Editing a minibinder against a Microcystis mannan-binding lectin

A methionine in a loop of the mannan-binding lectin from Microcystis was the landmark of this binding site, a flexible, nonpolar side chain among several acidic ones. The binder was a helical miniprotein of 84 residues. All structures and effects on binding described here came from computational prediction, and none from an experiment.

Target sequence: MPNFSHTCSSINYDPDSTILSAECQARDGEWLPTELRLSDHIGNIDGELQFGDQNFQETCQDCHLEFGDGEQSVWLVCTCQTMDGEWKSTQILLDSQIDNNDSQLEIG

Starting binder sequence: KMTEKEFLRLREEPDADTLSQDQLDAMYDFLKRNGLEDLVNNPAARAQIKNAHANVKRLGKIGKRRFQIILRKLWELIQKKRAA

Structure prediction before any mutation:
């Protein structure tokens, strides 16, 4: 069950590289640095971010992380262009598909 | 050149084997002829179309569905232009 935010800390996103970085707990309890390039896994379809796609950074701007209350609380938030050229605020819950597997971020 | 009937068939049954670069170019021409020249000239719209087209091959059923979302949006925009 993906829920990387529960076993990772120092969660950060770099909009220039599209890399999500964190320190995540391994099975032995050690906290280790790890990275995942979000542009390999997220795209934009008519102003909506989608997992299982790619290259969202080509048509989205002002991308950043937002942290919500409760479970599944790390969101990628961007302003993305629709097919008809409008800019739409959109967000995607990273916890829904990203997991920590023995200190390694991966799509779950 | 791509006809309206051909565009609607593509929307219903997108297939990577049937959408060559020549057919993609014909689709752009069809869109221009139907009032969407500004869209076709918009780099962000073209990037979304190219990415969705590339995904048809790589992602199979999921990629076909996502390309259909793009094609359905394009058809809606054509209908809006015709109603205006």
């Amino acid at each position: 069950m993906p829920n990387f935010s529960h076993t990772c800390s120092s969660i950060n996103y770099d909009p220039d590289s599209t890399i999500l970085s964190a320190e995540c707990q391994a099975r032995d309890g050690e906290w280790l640095p790890t990275e995942l390039r979000l542009s390999d896994h997220i795209g934009n379809i008519d102003g909506e971010l989608q997992f299982g796609d790619q290259n969202f950074q080509e048509t989205c701007q002002d991308c950043h992380l937002e942290f919500g209350d409760g479970e599944q609380s790390v969101w990628l938030v961007c302003t993305c262009q629709t097919m008809d050229g409008e800019w739409k605020s959109t967000q995607i819950l990273l916890d829904s598909q990203i997991d920590n597997n023995d200190s390694q971020l991966e799509i779950g | 050149k791509m006809t309206e009937k051909e565009f609607l068939r593509l929307r219903e049954e997108p297939d990577a084997d049937t959408l060559s670069q020549d057919q993609l170019d014909a689709m752009y021409d069809f869109l221009k002829r139907n009032g969407l020249e500004d869209l076709v000239n918009n780099p962000a719209a073209r990037a979304q179309i190219k990415n969705a087209h590339a995904n048809v091959k790589r992602l199979g059923k999921i990629g076909k569905r996502r390309f259909q979302i793009i094609l359905r949006k394009l058809w809606e925009l054509i209908q809006k232009k015709r109603a205006a």

At the start, binder residues L39, Q48, I49, I70, K73 and L74 surrounded that methionine, target M83, while binder I69 and I70 covered target I45. Binder N51, N55 and R66 made polar contacts along the target stretch from F51 to Q54. Each round applied one edit to the current lead, initially this starting design.

Round 1, I70R in helix 5, scored far below the current lead. The isoleucine had rested against target I45 and M83, and with arginine the binder could not be placed reliably. A charge was probably too costly to bury between these hydrophobic side chains.

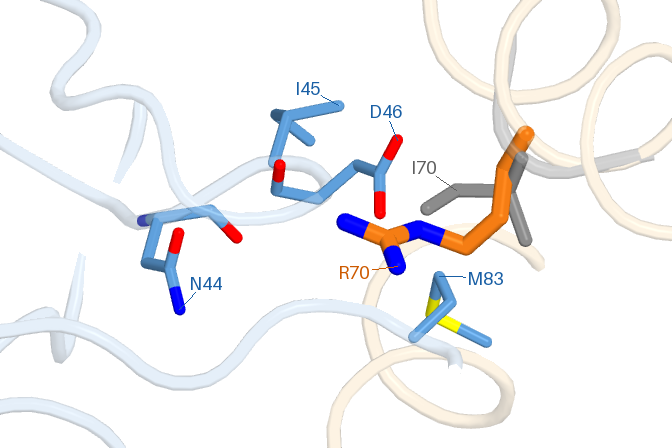
I70R laid onto the earlier pose near target I45 and M83, with the old side chain gray, the new one orange and target residues blue. Throughout, dashed lines are the polar contacts of just the one model drawn; the text counts only contacts that most of the models share.

In round 2, R66Q in helix 5 left predicted affinity about the same and was not kept. Arginine had formed a salt bridge with target D53 and hydrogen bonds to the backbone of F51 and G52. Glutamine retained the F51 bond and leaned on target I45, suggesting that the salt bridge was replaceable.

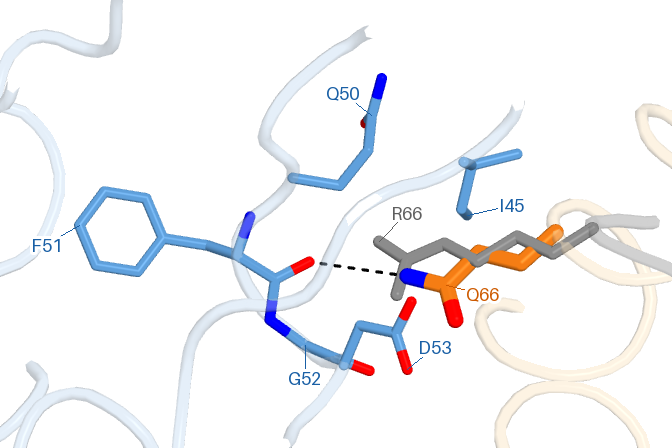
R66Q beside target I45, F51, G52 and D53.

K73H, the helix 5 edit of round 3, was predicted to weaken binding greatly. Lysine had lain against target D46 and M83 while pairing its charge with D46 and D84. The variant had no dependable pose, plausibly because histidine is shorter and mostly neutral.

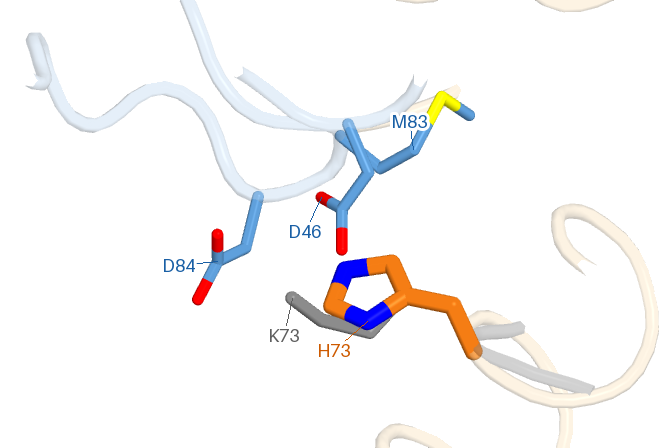
K73H laid onto the earlier pose near target D46, M83 and D84.

Round 4 made N51D in helix 4, and predicted affinity fell. The asparagine had touched target Q54 and hydrogen-bonded to its backbone. With aspartate the binder's placement became uncertain. This side chain cannot donate a hydrogen bond and may also have been repelled by target D53.

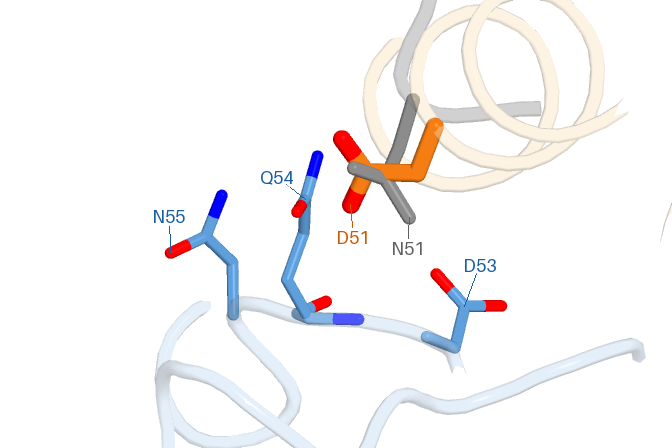
N51D beside target D53, Q54 and N55.

Round 5 made L59F in a binder loop, and predicted affinity rose. Leucine had only grazed target G52, whereas phenylalanine lay against G52 and D53. Glycine leaves the backbone exposed, which probably suited a flat ring. Contacts also shifted elsewhere: binder N51 and R58 gained hydrogen bonds to target E58 and the D40 backbone, respectively, while binder N42 and L77 lost their holds on target Q81 and D84. This variant became the current lead.

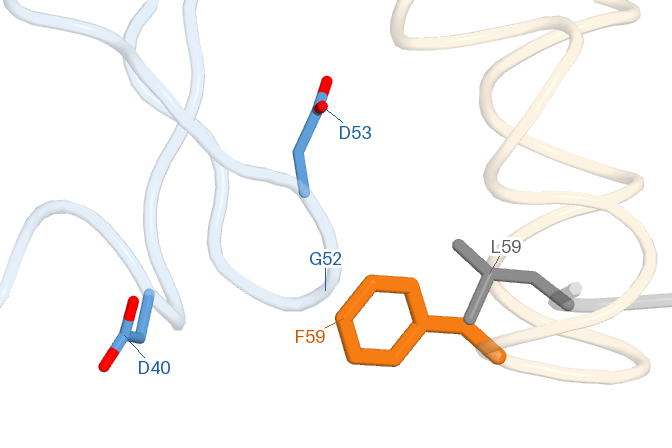
L59F beside target D40, G52 and D53.

In round 6, R66L was predicted to stabilize the complex and was carried forward. By then the arginine had no salt bridge, although it hydrogen-bonded to target Q50 and the F51 backbone. Leucine gave up those bonds and fitted against target I45, Q50 and G52, and binder I62 also settled against G52. Compact nonpolar packing seemed to be worth more here than polar bonding.

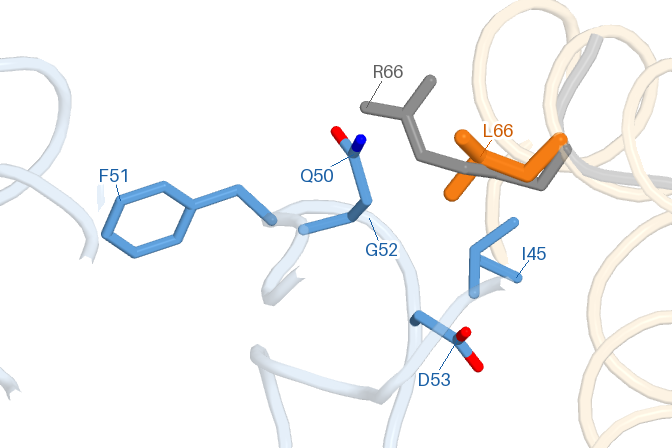
R66L beside target I45, Q50 and G52.

A52D in helix 4 scored far below the current lead in round 7. The alanine had sat at the fringe of target I45 and D53, and aspartate put a negative charge close to D53. Repulsion or crowding probably outweighed the new hydrogen bonds that binder N51 made to target D53 and Q54.

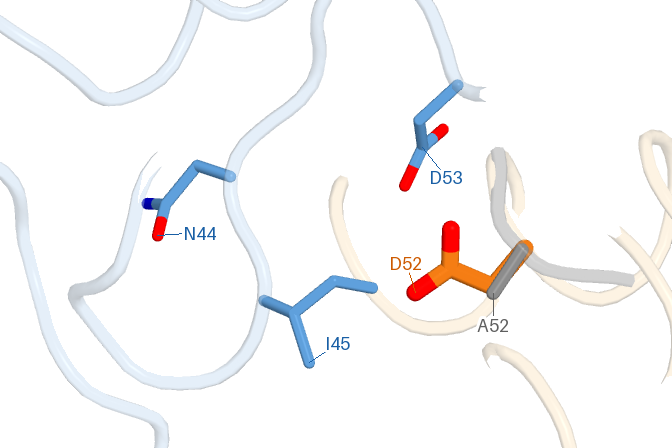
A52D beside target N44, I45 and D53.

L19P, in a binder loop, scored above the current lead in round 8 and was kept. Neither residue made lasting contact with the target, and binder N55 and R58 lost their links to target Q54 and D40, so the contacts did not explain the gain. Proline restricts the backbone and might have steadied the loop.

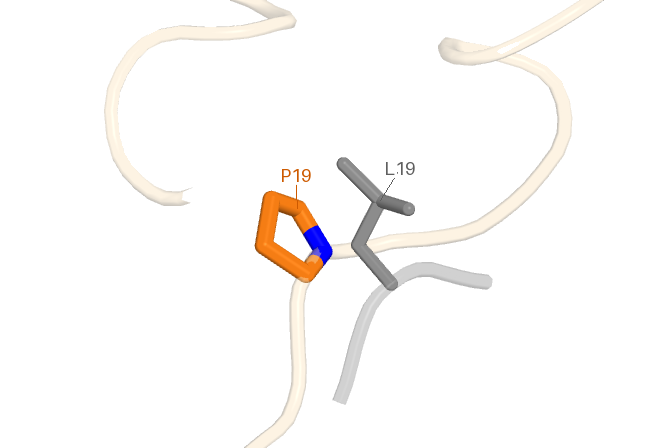
L19P, with no target residue near enough to be drawn.

Round 9 restored arginine with L66R, and predicted affinity fell sharply. Arginine still touched target I45 and Q50 and bonded to the F51 backbone, but lacked leucine's contact with G52. Binder N55 and R58 regained their lost hydrogen bonds, a reminder that additional bonds need not make a better design.

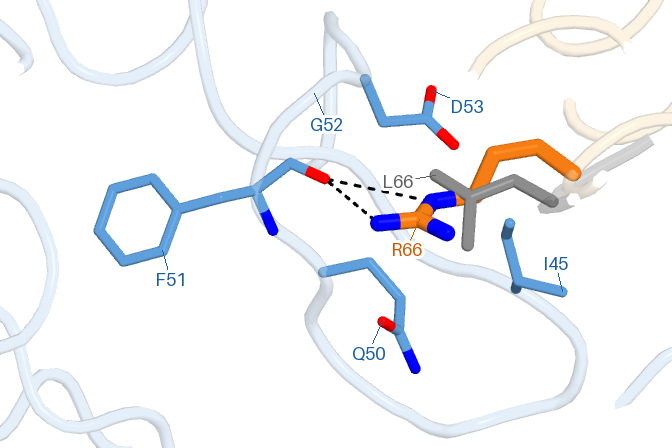
L66R beside target I45, Q50, F51 and G52.

In round 10, Q48S in helix 4 was predicted to destabilize the complex severely. Glutamine had nestled against target N44 and M83 while hydrogen-bonding to the backbone of D46 and Q81. Serine was presumably too short to span these partners, and no trustworthy pose emerged.

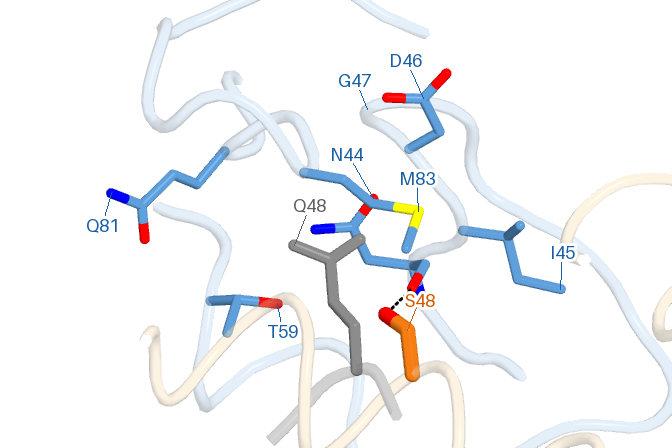
Q48S beside target N44, D46, Q81 and M83.

Round 11 tried L66Y, which was predicted to weaken binding. Tyrosine kept leucine's partners, reached target D53 and bonded to the F51 backbone. However, binder Q48 lost contact with target N44, and binder N51 with target Q54 and N55. The larger ring may have nudged helix 4 out of its seat.

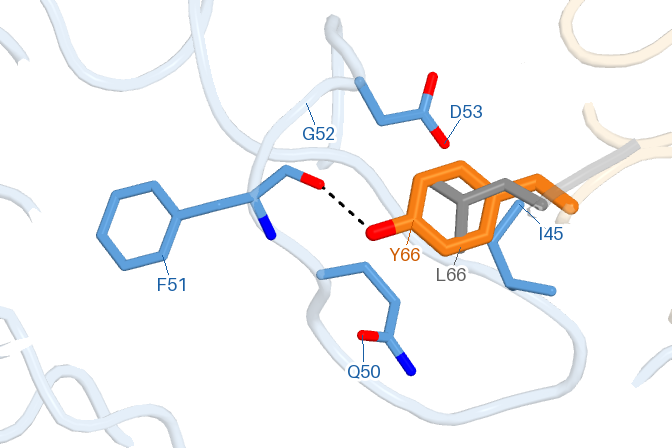
L66Y beside target I45, Q50, F51, G52 and D53.

With Q48R in round 12, predicted affinity fell steeply. Arginine kept the contacts with target M83 and the Q81 backbone and reached T59, but gave up N44 and the D46 backbone. Binder A44 also came away from target T59 and Q81. Together with the serine result, this suggested a space closely matched to glutamine.

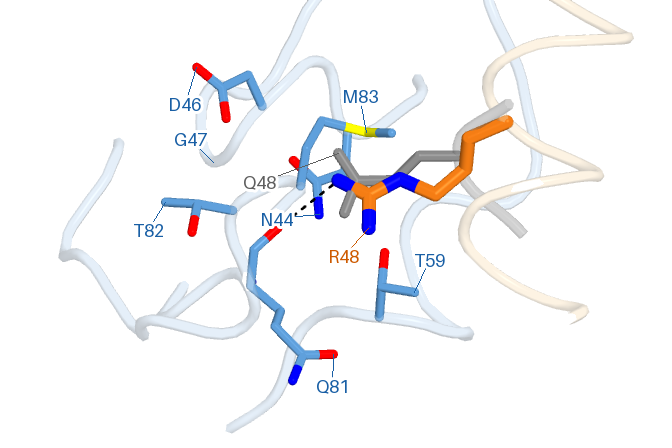
Q48R beside target N44, D46, T59, Q81 and M83.

Round 13, N51K, scored far below the current lead. Lysine stayed against target Q54 and formed a salt bridge with D53, but lost asparagine's hydrogen bonds to target N55 and E58. Since both charges had now fared poorly, the position appeared to prefer a neutral amide, which can both donate and accept hydrogen bonds.

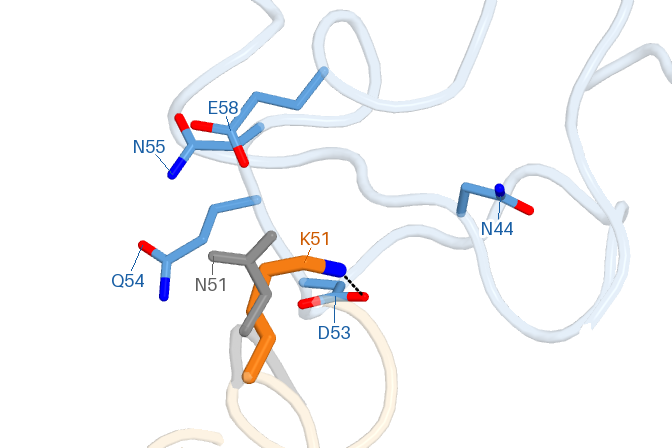
N51K beside target D53, Q54, N55 and E58.

In round 14, N55Y in the binder's helix 4 was predicted to weaken binding substantially. Tyrosine traded a hydrogen bond to target D53 for packing along G52, D53 and Q54. Meanwhile binder A44, F59 and L66 lost contact with target T59, G52 and I45, respectively, as though the bulky ring had propped the surfaces apart.

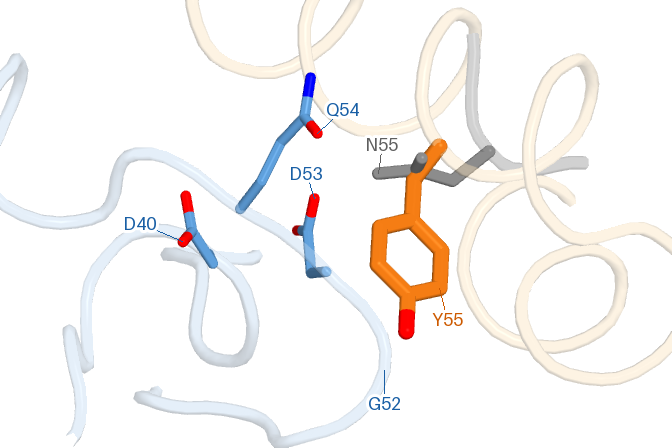
N55Y beside target G52, D53 and Q54.

I62W in helix 5 scored below the current lead in round 15. Isoleucine had only brushed target F51 and G52, whereas tryptophan bonded to the F51 backbone and pressed against G52. These added contacts left the decline unexplained.

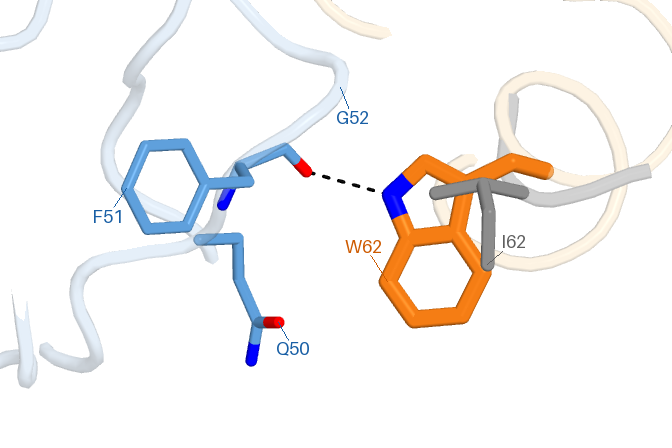
I62W beside target Q50, F51 and G52.

Round 16, K73R, scored about level with the current lead, so lysine stayed. Arginine reproduced the packing against target D46 and M83 and the salt bridges to D46 and D84. Set beside the histidine result, this implied that reach and positive charge were what mattered.

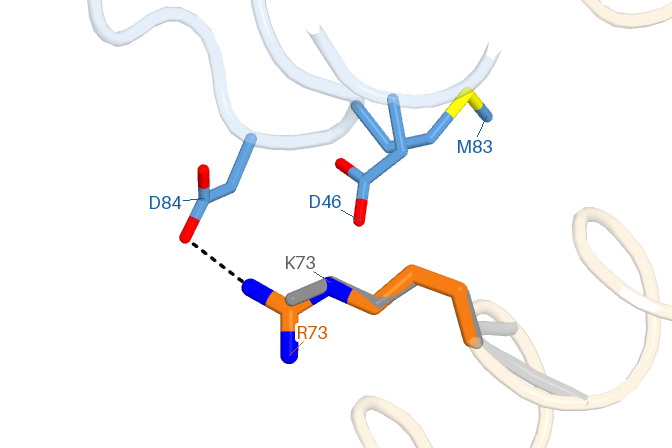
K73R beside target D46, M83 and D84.

In round 17, L39Y in helix 3 was predicted to destabilize the complex. Leucine had sat against target M83, but tyrosine only skimmed M83 and D84, and binder A44 lost contact with target T59. The rigid ring probably fitted less well around the methionine.

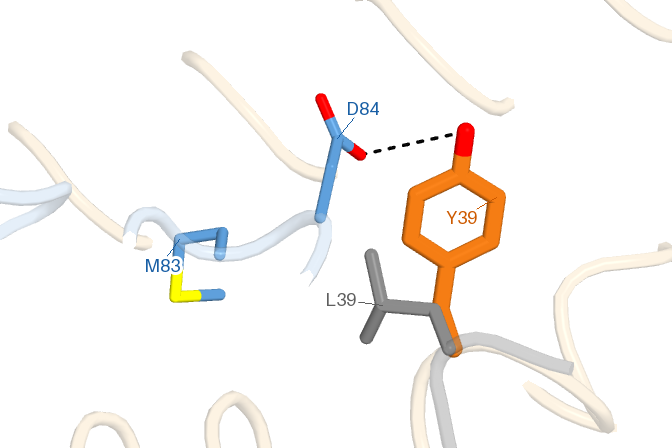
L39Y beside target M83 and D84.

Round 18 made A52N, and predicted affinity fell by a wide margin. Unlike the lightly touching alanine, asparagine pressed on target I45 and hydrogen-bonded to D53, but binder Q48 lost contact with target N44, as it had with A52D. Because this replacement was neutral, size was a likelier shared cause than charge.

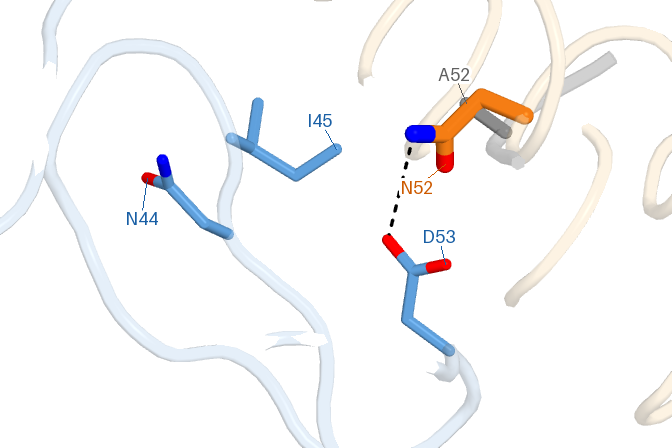
A52N beside target N44, I45 and D53.

The best design was the one reached in round 8, carrying L59F, R66L and L19P. It scored far above the starting binder, and its interface was predicted with confidence.

Final binder sequence: KMTEKEFLRLREEPDADTPSQDQLDAMYDFLKRNGLEDLVNNPAARAQIKNAHANVKRFGKIGKRLFQIILRKLWELIQKKRAA

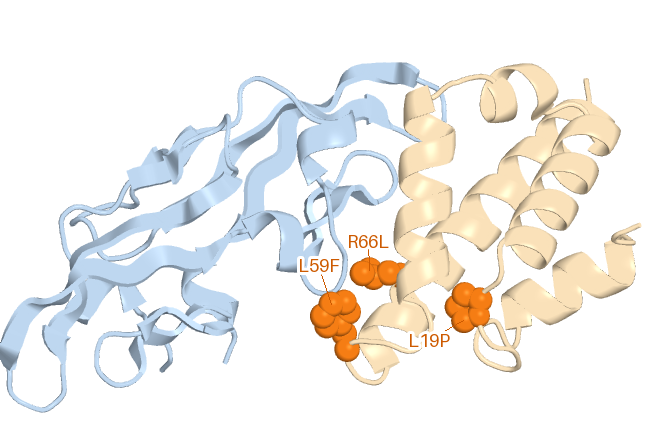
The final complex, with the target pale blue, the binder pale orange and the side chains changed by L19P, L59F and R66L as orange spheres.

The predictions favored a binder that enclosed target M83 and I45 with aliphatic side chains, supplied by L39 and I70 along with I49, I69 and L74, which were never edited. Around this core they favored glutamine at binder position 48 to reach the target backbone, lysine or arginine at 73 to pair with target D46 and D84, and asparagine at binder positions 51 and 55. Near target G52 they preferred nonpolar packing from phenylalanine at 59 and leucine at 66. Proline at 19 helped from outside the interface.

They disfavored a charge at binder position 70 or 51, histidine at 73, a shorter or longer replacement at 48, growth beyond alanine at 52, and large rings at 39, 55, 62 or 66. Although the site was acidic, adding positive charge never raised predicted affinity, and new contacts tended to bring no benefit when they disturbed the fit of helix 4.